# Antibody Fv replacements against RaiA

The target is the ribosome-associated translation inhibitor RaiA from Sphingobacteriales bacterium UPWRP_1.

Target sequence: MKITIQSVQFTAAQPLLDFVERKVSKLGLYFDRITDAEVYLTLDNKSSHIKDKVAKIKLNLPGEQMIATETNKVFEEAVDAAVESLKKQIERYKDKIRQQ

Starting heavy chain (HC) and light chain (LC), each numbered sequentially: VH: QVQLVQSGAEVKKPGASVKVSCKASGYAFTFFRISWVRQAPGQGLEWMGVISSSGNTLYAQKLQGRVTMTTDTSTSTAYMELRSLRSDDTAVYYCARLFMGGMEVWGQGTTVTVSS VL: DIQMTQSPSSLSASVGDRVTITCRASEDIEKDLSWYQQKPGKAPKLLIYAASKLQTGVPSRFSGSGSGTDFTLTISSLQPEDFATYYCQQDEPRFTFGQGTKLEIK

Structure prediction before any mutation:
């Protein structure tokens, strides 16, 4: 699975990029129809919020996408939450197509 | 009903190869990965590898170089071939369909006996 | 590869007992763990996936818990059909099984 990471208006340190790659690549283990993933790391500069780190993860599939956006005080936590959201979306999708 | 039906028992000599088939039915074959697991007599479960619907594989390190897994989507069939057989490859070989990291549907097993 | 160690290797219990089997991973595997039951001469049966999610058709007396490196399978009230061998399995990315726990009638 190809993973593209963009940090918008800041430069992400290599440890953060490695963390994102590791966490997002695991989603391919659950759904082999994922072609690629796009990760957007941004800062929400609205006033009064300590949770200003935004992670948006888009999983591209043939003919469709799965998307999660999460906000937290550190990027790693936002990424973890987005990955968990996508894992639930994958499970829901596959549960509909598995038969008993 | 979701079902995995495996090919029949095999008796082989050391140095030969064996290819086990696993025919899937009752589900969209291309949406789920197939895992292969073996169990030697009186022993625990040993994972052999996994194949995706697109043909991507990941093998157990112990078996790297001796195992090949393939699929035929037109027949909804997965295959596992083990080469250069040794007596300690004597086992029951299972295929299983993965769901979220768990092996939720299992084939009936294929006994492979390797003896001189 | 990640090593999975089950404890105990075997145990004896009576119908109605609460039974606990543990599994320890050599590395943090989050919740990427499944539990299986196997009876002699049969394929394994999935009980629990994702550490705590009960597979469809599995009785509610089975439950799983844990995250990270330490995991537990619990049978709240043992039934005659529960005497079997139990395996844990991690799914990161090369799968490995624990060595198994044999549950026998006391």
């Amino acid at each position: 699975m190809k993973i593209t990471i963009q940090s918008v208006q800041f430069t992400a340190a290599q440890p953060l990029l490695d963390f994102v790659e590791r966490k997002v690549s695991k989603l391919g283990l659950y759904f082999d129809r994922i072609t690629d993933a796009e990760v957007y790391l941004t800062l929400d500069n609205k006033s009064s919020h300590i949770k200003d780190k935004v992670a948006k993860i888009k999983l591209n599939l043939p003919g469709e996408q799965m998307i999660a956006t999460e906000t937290n005080k550190v990027f790693e936590e936002a990424v973890d939450a987005a990955v968990e959201s996508l894992k639930k979306q994958i499970e829901r999708y596959k549960d509909k197509i598995r038969q008993q | 009903q979701v079902q995995l039906v495996q090919s029949g028992a095999e008796v082989k000599k050391p140095g030969a190869s064996v290819k086990v088939s696993c025919k899937a039915s009752g589900y969209a074959f291309t949406f789920f990965r197939i895992s292969w697991v073996r169990q030697a007599p009186g022993q625990g479960l040993e994972w052999m590898g996994v194949i995706s619907s697109s043909g991507n594989t990941l093998y157990a390190q112990k078996l790297q170089g001796r195992v090949t897994m393939t699929t035929d989507t037109s027949t909804s069939t997965a295959y596992m071939e083990l080469r250069s057989l040794r007596s300690d490859d004597t086992a029951v070989y299972y295929c299983a369909r993965l769901f979220m990291g768990g092996m939720e549907v299992w084939g009936q097993g294929t006994t492979v006996t390797v003896s001189s | 590869d990640i090593q999975m160690t089950q404890s105990p290797s075997s145990l004896s219990a009576s119908v109605g007992d609460r039974v606990t089997i543990t599994c320890r991973a050599s590395e943090d595997i989050e919740k990427d763990l499944s539990w299986y039951q196997q009876k002699p001469g049969k394929a394994p049966k999935l009980l629990i996936y994702a550490a705590s999610k009960l597979q469809t058709g599995v009785p509610s007396r089975f439950s799983g818990s844990g995250s990270g490196t330490d995991f537990t399978l619990t049978i709240s009230s043992l039934q005659p059909e529960d005497f079997a061998t139990y395996y844990c399995q991690q799914d990161e990315p090369r799968f490995t099984f624990g060595q198994g726990t044999k549950l026998e009638i006391k």

All structures and binding changes described here are computational predictions, not experimental observations.

1. The first mutant combines HC Phe32Met and HC Ser52Phe. In the starting design, which serves as the baseline, HC Phe32 rests against target Lys94, Ile97 and Arg98, and HC Ser52 grazes target Asp32. Predicted binding is much weaker, and the pair is dropped. The mutant has no reliable modelled placement, so the cause is uncertain: losing one aromatic ring could matter, as could crowding another beside an aspartate.

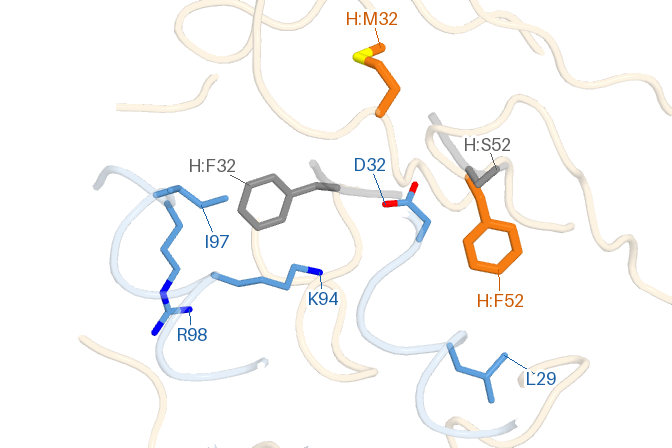
HC Phe32Met and Ser52Phe overlaid on the baseline pose, with old side chains gray, new ones orange, and target Leu29, Asp32, Lys94, Ile97 and Arg98 blue. These views use one predicted model apiece and draw its polar contacts as dashes; the text follows the consensus of the predictions, so the two can differ.

2. HC Phe31Met and HC Phe32His replace neighboring rings. HC Phe31 contacts target Phe31, Arg33, Tyr93 and Ile97, while HC Phe32 covers target Lys94, Ile97 and Arg98. The mutant underperforms badly in silico and is discarded. Its docking is uncertain, but both replacements plausibly thin the hydrophobic cover over target Ile97.

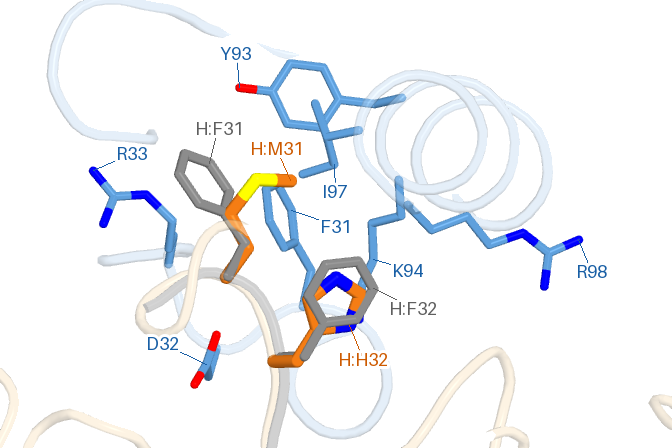
HC Phe31Met and Phe32His overlaid on the baseline pose, near target Phe31, Arg33, Tyr93, Lys94, Ile97 and Arg98.

3. HC Phe99Lys is paired with LC Pro93Val. The phenylalanine lies along target Glu91, Lys94, Asp95 and Arg98, and the proline meets target Leu29. The pair is predicted to diminish binding sharply, so the baseline stands. No dependable structure emerges. Lysine may be a poor substitute for a broad ring on this helix, even with acidic residues nearby.

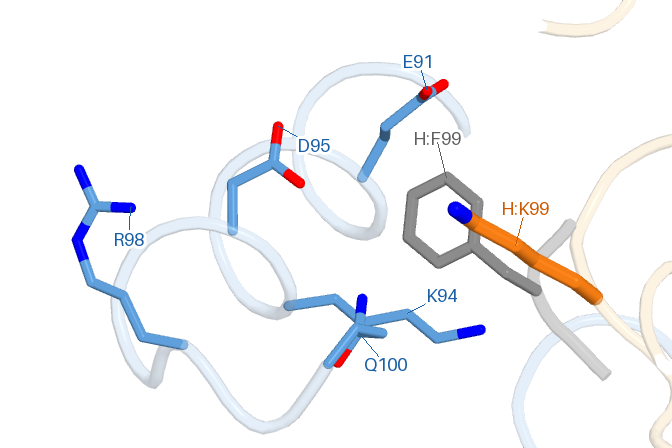
HC Phe99Lys with target Glu91, Lys94, Asp95, Arg98 and Gln100.

4. This mutant carries HC Arg33Ile and LC Pro93Glu. HC Arg33 touches target Leu29 and Asp32 and hydrogen-bonds to the backbone of that leucine, which LC Pro93 also contacts. The modelled interaction gets stronger, and the mutant becomes the baseline. HC Ile33 keeps both neighbors without the hydrogen bond, while LC Glu93 makes no lasting contact. Elsewhere, HC Phe31 gains a backbone hydrogen bond to target Lys94, though LC Glu30 loses its salt bridge to target Lys26 and nears target Asp80 and Glu84. These mixed changes do not clearly explain the gain. A less positive binder may suit this lysine- and arginine-rich surface.

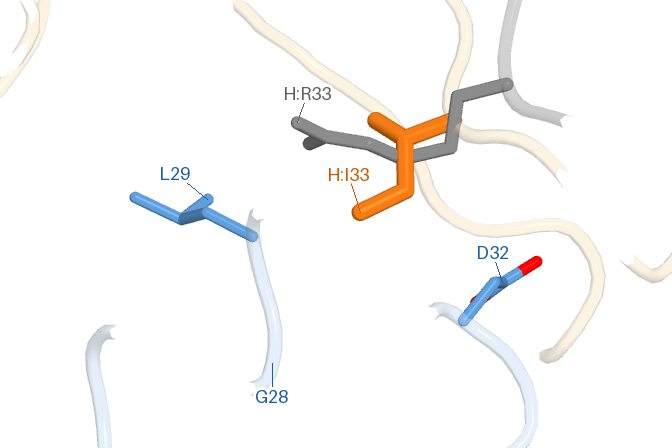
HC Arg33Ile with target Gly28, Leu29 and Asp32.

5. HC Phe31Glu comes with LC Asp91His. The old ring sits among target Phe31, Arg33, Tyr93 and Ile97, and the aspartate hydrogen-bonds to target Tyr30. The mutant is predicted to bind better, and both replacements are kept. HC Glu31 gives up target Phe31 but forms a salt bridge with target Arg33 and a hydrogen bond with target Tyr93. LC His91 retains the bond to target Tyr30, leans on target Leu29 and Tyr30, and adds a backbone hydrogen bond to target Lys26. LC Phe95 also reaches target Leu29. Charge pairing and fuller packing may both contribute.

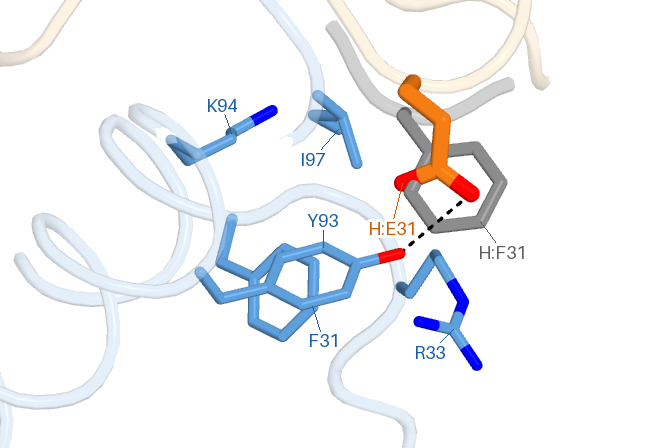
HC Phe31Glu with target Phe31, Arg33, Tyr93, Lys94 and Ile97.

6. The replacements are HC Arg97Leu and LC Asp32Ile. HC Arg97 lies against target Arg98, and LC Asp32 forms salt bridges with target Lys26 and Lys87. Predicted binding is far weaker, and neither is kept. The complex cannot be modelled with confidence, but isoleucine cannot offset the charge of those lysines, which is a likely cost.

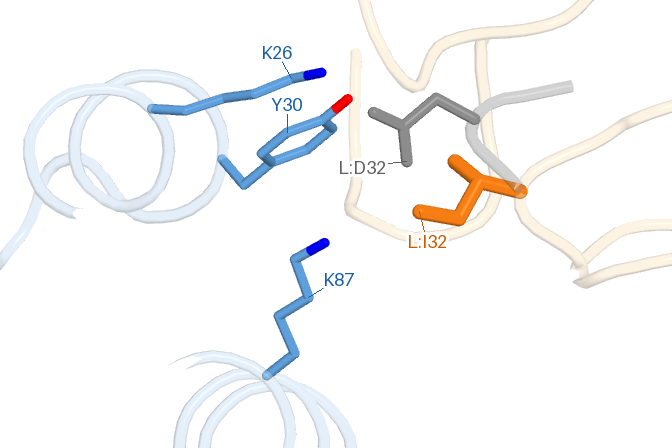
LC Asp32Ile with target Lys26, Tyr30 and Lys87.

7. HC Leu98Phe and HC Gly101Lys both fall in CDR-H3, where the old residues only brush target Leu29 and Tyr30, respectively. This mutant is predicted to bind much worse and is set aside. There is no trustworthy pose to inspect. Larger side chains may crowd the interface or distort the loop that presents HC Phe99 and Met100.

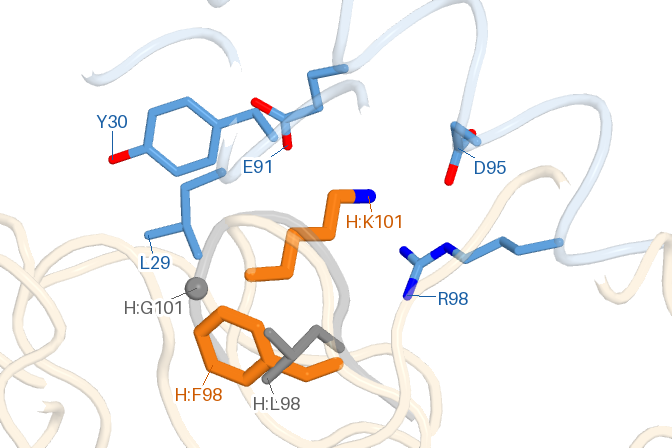
HC Leu98Phe and Gly101Lys overlaid on the baseline pose, near target Leu29, Tyr30, Glu91, Asp95 and Arg98.

8. HC Phe32Ile is combined with HC Ile33Val. The phenylalanine spans target Lys94, Ile97 and Arg98, and the old isoleucine touches target Leu29. The modelled interaction gets much weaker, leaving the baseline in place. The new contacts are unresolved. Both side chains stay hydrophobic but shrink, which suggests that size and shape matter in at least one of these positions.

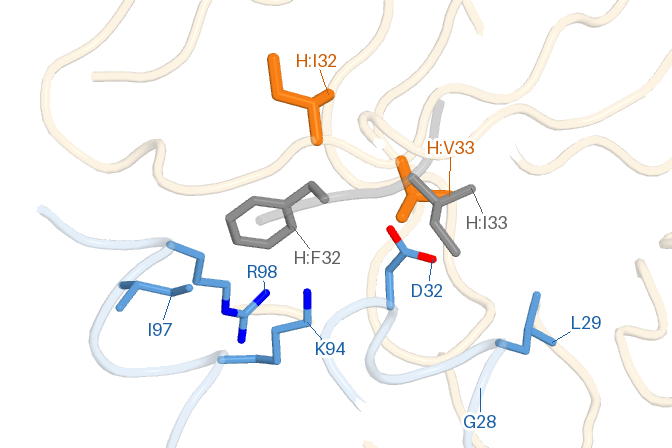
HC Phe32Ile and Ile33Val overlaid on the baseline pose, near target Leu29, Asp32, Lys94, Ile97 and Arg98.

9. HC Glu104Asp and LC Gln55Leu alter residues that engage target Arg98, through a salt bridge and a hydrogen bond, respectively. Together they are predicted to boost binding, and they join the baseline. The shorter HC Asp104 preserves the salt bridge, while LC Leu55 presses against the arginine. HC Glu31 also gains a salt bridge to target Lys94, although HC Arg97 now sits close to the like charge of target Arg98. That target arginine may be well served by an acid at its tip and a nonpolar neighbor alongside.

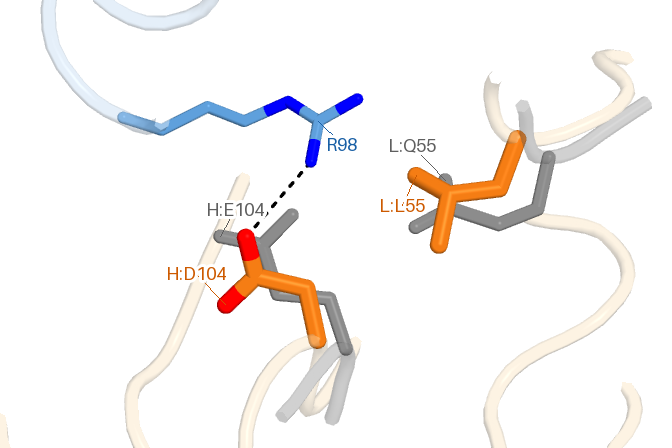
HC Glu104Asp and LC Gln55Leu with target Arg98.

10. HC Glu31Phe and LC His91Asp restore two starting residues. The glutamate pairs with target Arg33 and Lys94 and contacts target Tyr93 and Ile97, while the histidine engages target Leu29 and Tyr30. The mutant underperforms by a wide margin in silico and is not kept. HC Phe31 recovers its earlier packing but lacks the salt bridges. LC Asp91 merely skims target Lys26 and Tyr30, and LC Phe95 leaves target Leu29. This supports the reading of mutant 5, again without separating the two positions.

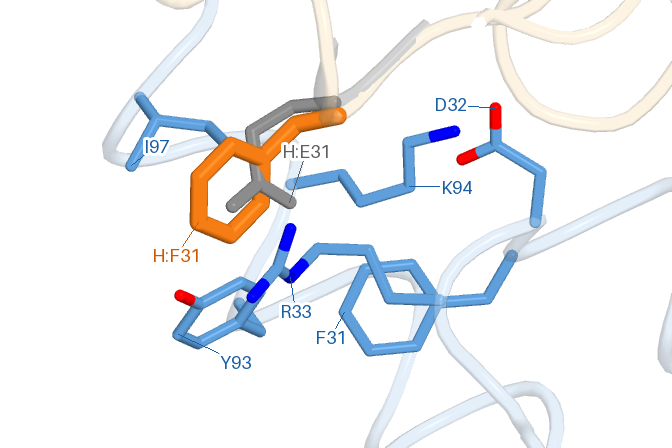
HC Glu31Phe with target Phe31, Arg33, Tyr93, Lys94 and Ile97.

11. HC Arg97Gln accompanies HC Asp104Gly. The old arginine touches target Arg98 and hydrogen-bonds to its backbone, and the aspartate forms a salt bridge with it. The pair is predicted to diminish binding greatly and is dropped. Neither new residue holds a stable contact, and HC Glu31 loses its hold on target Tyr93 and its backbone bond to target Lys94. Any relief from separating like charges seems outweighed by these losses.

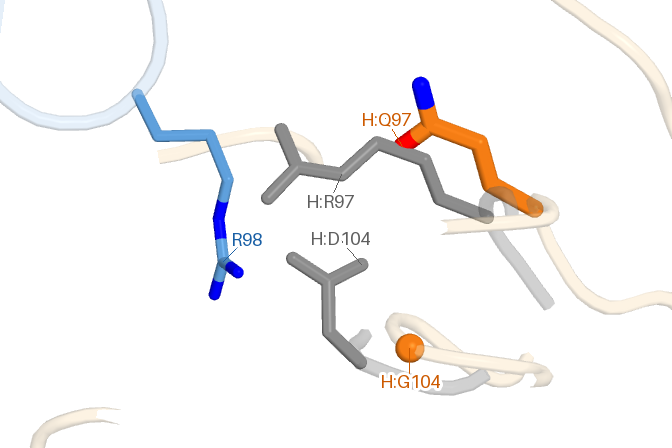
HC Arg97Gln and Asp104Gly with target Arg98.

12. This mutant joins HC Ala28Pro with LC Glu92Phe. The alanine has no persistent target contact, and the glutamate forms a salt bridge with target Lys26. Predicted binding is essentially unchanged, and the baseline is retained. HC Pro28 now meets target Ile97, while LC Phe92 makes a backbone hydrogen bond to target Lys26. The new contacts may offset the lost bridge, or that bridge may matter little because LC Asp32 pairs with the same lysine.

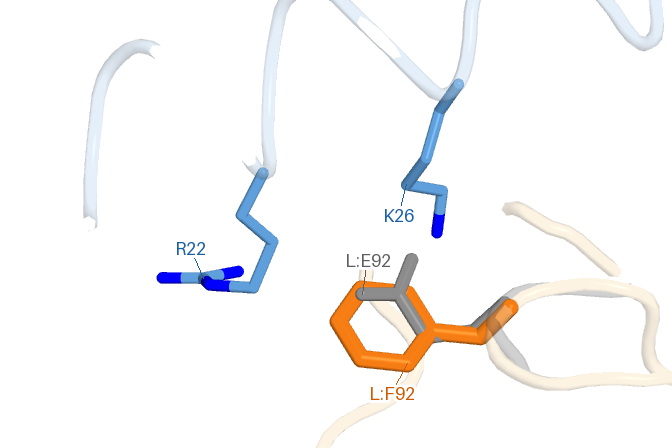
LC Glu92Phe with target Arg22 and Lys26.

13. HC Ser53Asn and HC Phe99Asn are made together. The serine lightly touches target Asp32, and the phenylalanine rests on target Lys94, Asp95 and Arg98. The mutant is predicted to bind far worse and is discarded. Its binding geometry is uncertain. As in mutant 3, a polar residue replaces the HC Phe99 ring, which points to lost packing, though neither mutant isolates that change.

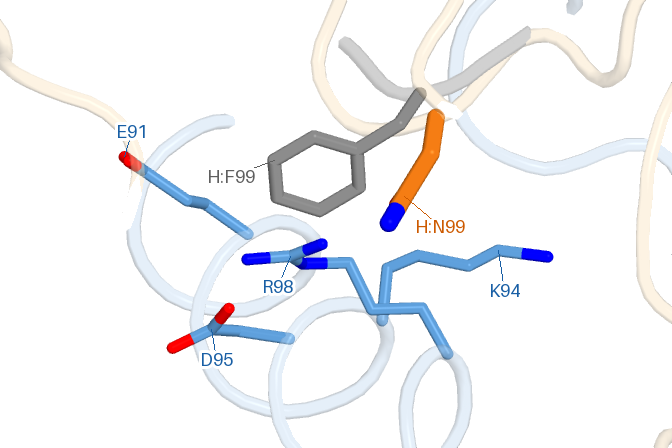
HC Phe99Asn overlaid on the baseline pose, near target Glu91, Lys94, Asp95 and Arg98.

14. HC Ser53Ala is paired with HC Gly101Ser. The old residues make only glancing contact with target Asp32 and Tyr30, respectively. The modelled interaction gets far weaker, so the baseline stays. HC Ala53 still grazes target Asp32, and HC Ser101 finds no steady partner. Elsewhere, HC Glu31 loses its bridge to target Lys94, HC Ile33 leaves target Asp32, and LC His91 leaves target Leu29. Local contacts explain little here. Together with mutant 7, the result hints that CDR-H3 needs glycine at HC position 101 for its shape.

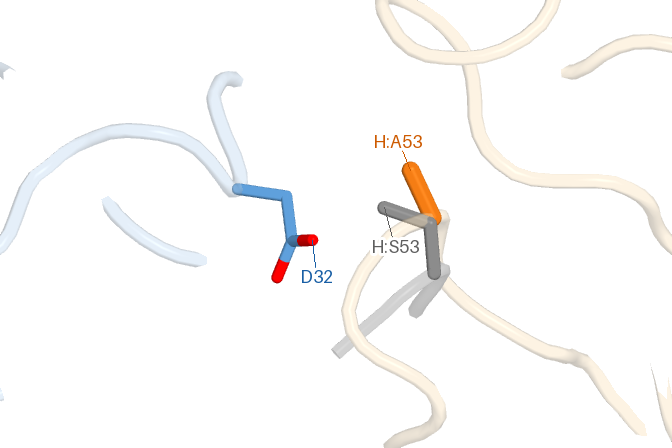
HC Ser53Ala with target Asp32.

15. HC Glu31Gly and HC Ile33Asn both lie in CDR-H1. The glutamate engages target Arg33, Tyr93, Lys94 and Ile97, and the isoleucine sits against target Leu29 and Asp32. Predicted binding is much weaker, and neither replacement is kept. HC Gly31 retains only the backbone bond to target Lys94, HC Asn33 scarcely reaches the isoleucine's partners, and LC His91 loses target Leu29. Lost salt bridges and thinner packing are the likely causes.

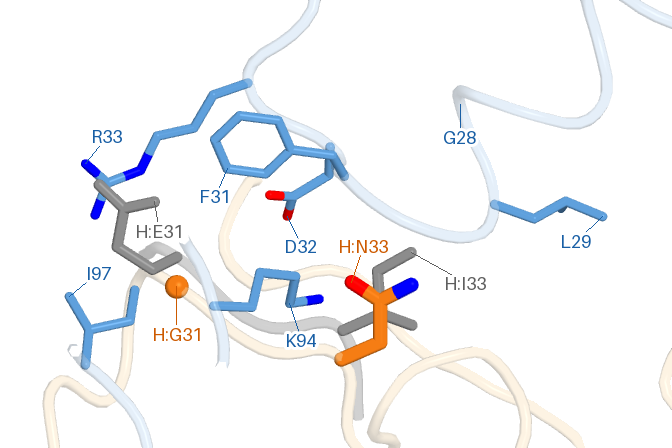
HC Glu31Gly and Ile33Asn with target Leu29, Asp32, Arg33, Lys94 and Ile97.

The best design overall is mutant 9, which is predicted to bind far better than the start and has a confidently modelled interface. It carries HC Phe31Glu, Arg33Ile and Glu104Asp, with LC Gln55Leu, Asp91His and Pro93Glu.

Final sequence: VH: QVQLVQSGAEVKKPGASVKVSCKASGYAFTEFIISWVRQAPGQGLEWMGVISSSGNTLYAQKLQGRVTMTTDTSTSTAYMELRSLRSDDTAVYYCARLFMGGMDVWGQGTTVTVSS VL: DIQMTQSPSSLSASVGDRVTITCRASEDIEKDLSWYQQKPGKAPKLLIYAASKLLTGVPSRFSGSGSGTDFTLTISSLQPEDFATYYCQQHEERFTFGQGTKLEIK

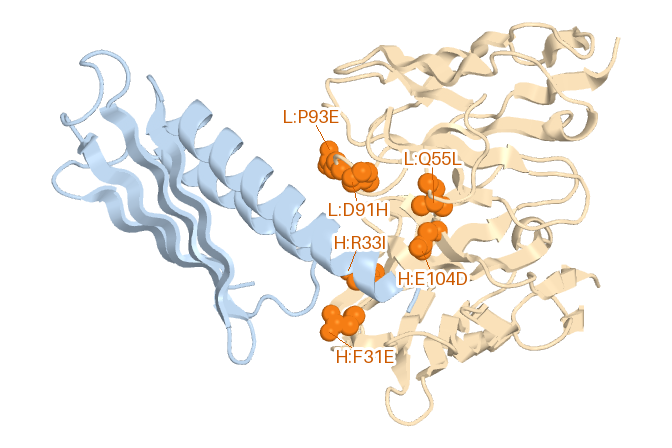
The whole final complex, with the target pale blue, the binder pale orange, and side chains that differ from the start as orange spheres.

Because replacements always come in pairs here, preferences at single positions are inferences. The predictions favor acids facing the target's basic residues: HC Glu31 at target Arg33 and Lys94, HC Asp104 at target Arg98, and LC Glu30 and Asp32 at target Lys23 and Lys26. The acid at LC position 92 appears more dispensable.

They also favor broad packing along the target helix from Ile90 to Arg98, supplied by aromatic HC Phe32 and Phe99 and nonpolar HC Met100 and LC Leu55. HC Arg97 bonds to the backbone of target Arg98, and LC Tyr49 and Lys53 give target Glu91 polar partners. Around target Leu29 and Tyr30, the favored residues are hydrophobic HC Ile33 and LC Phe95, plus LC His91, whose ring can both pack and hydrogen-bond.

The changes to avoid, by these predictions, are removing the rings at HC positions 32 and 99, stripping the acids at HC positions 31 and 104 or LC position 32, shrinking HC Ile33, and replacing HC Arg97 or Gly101.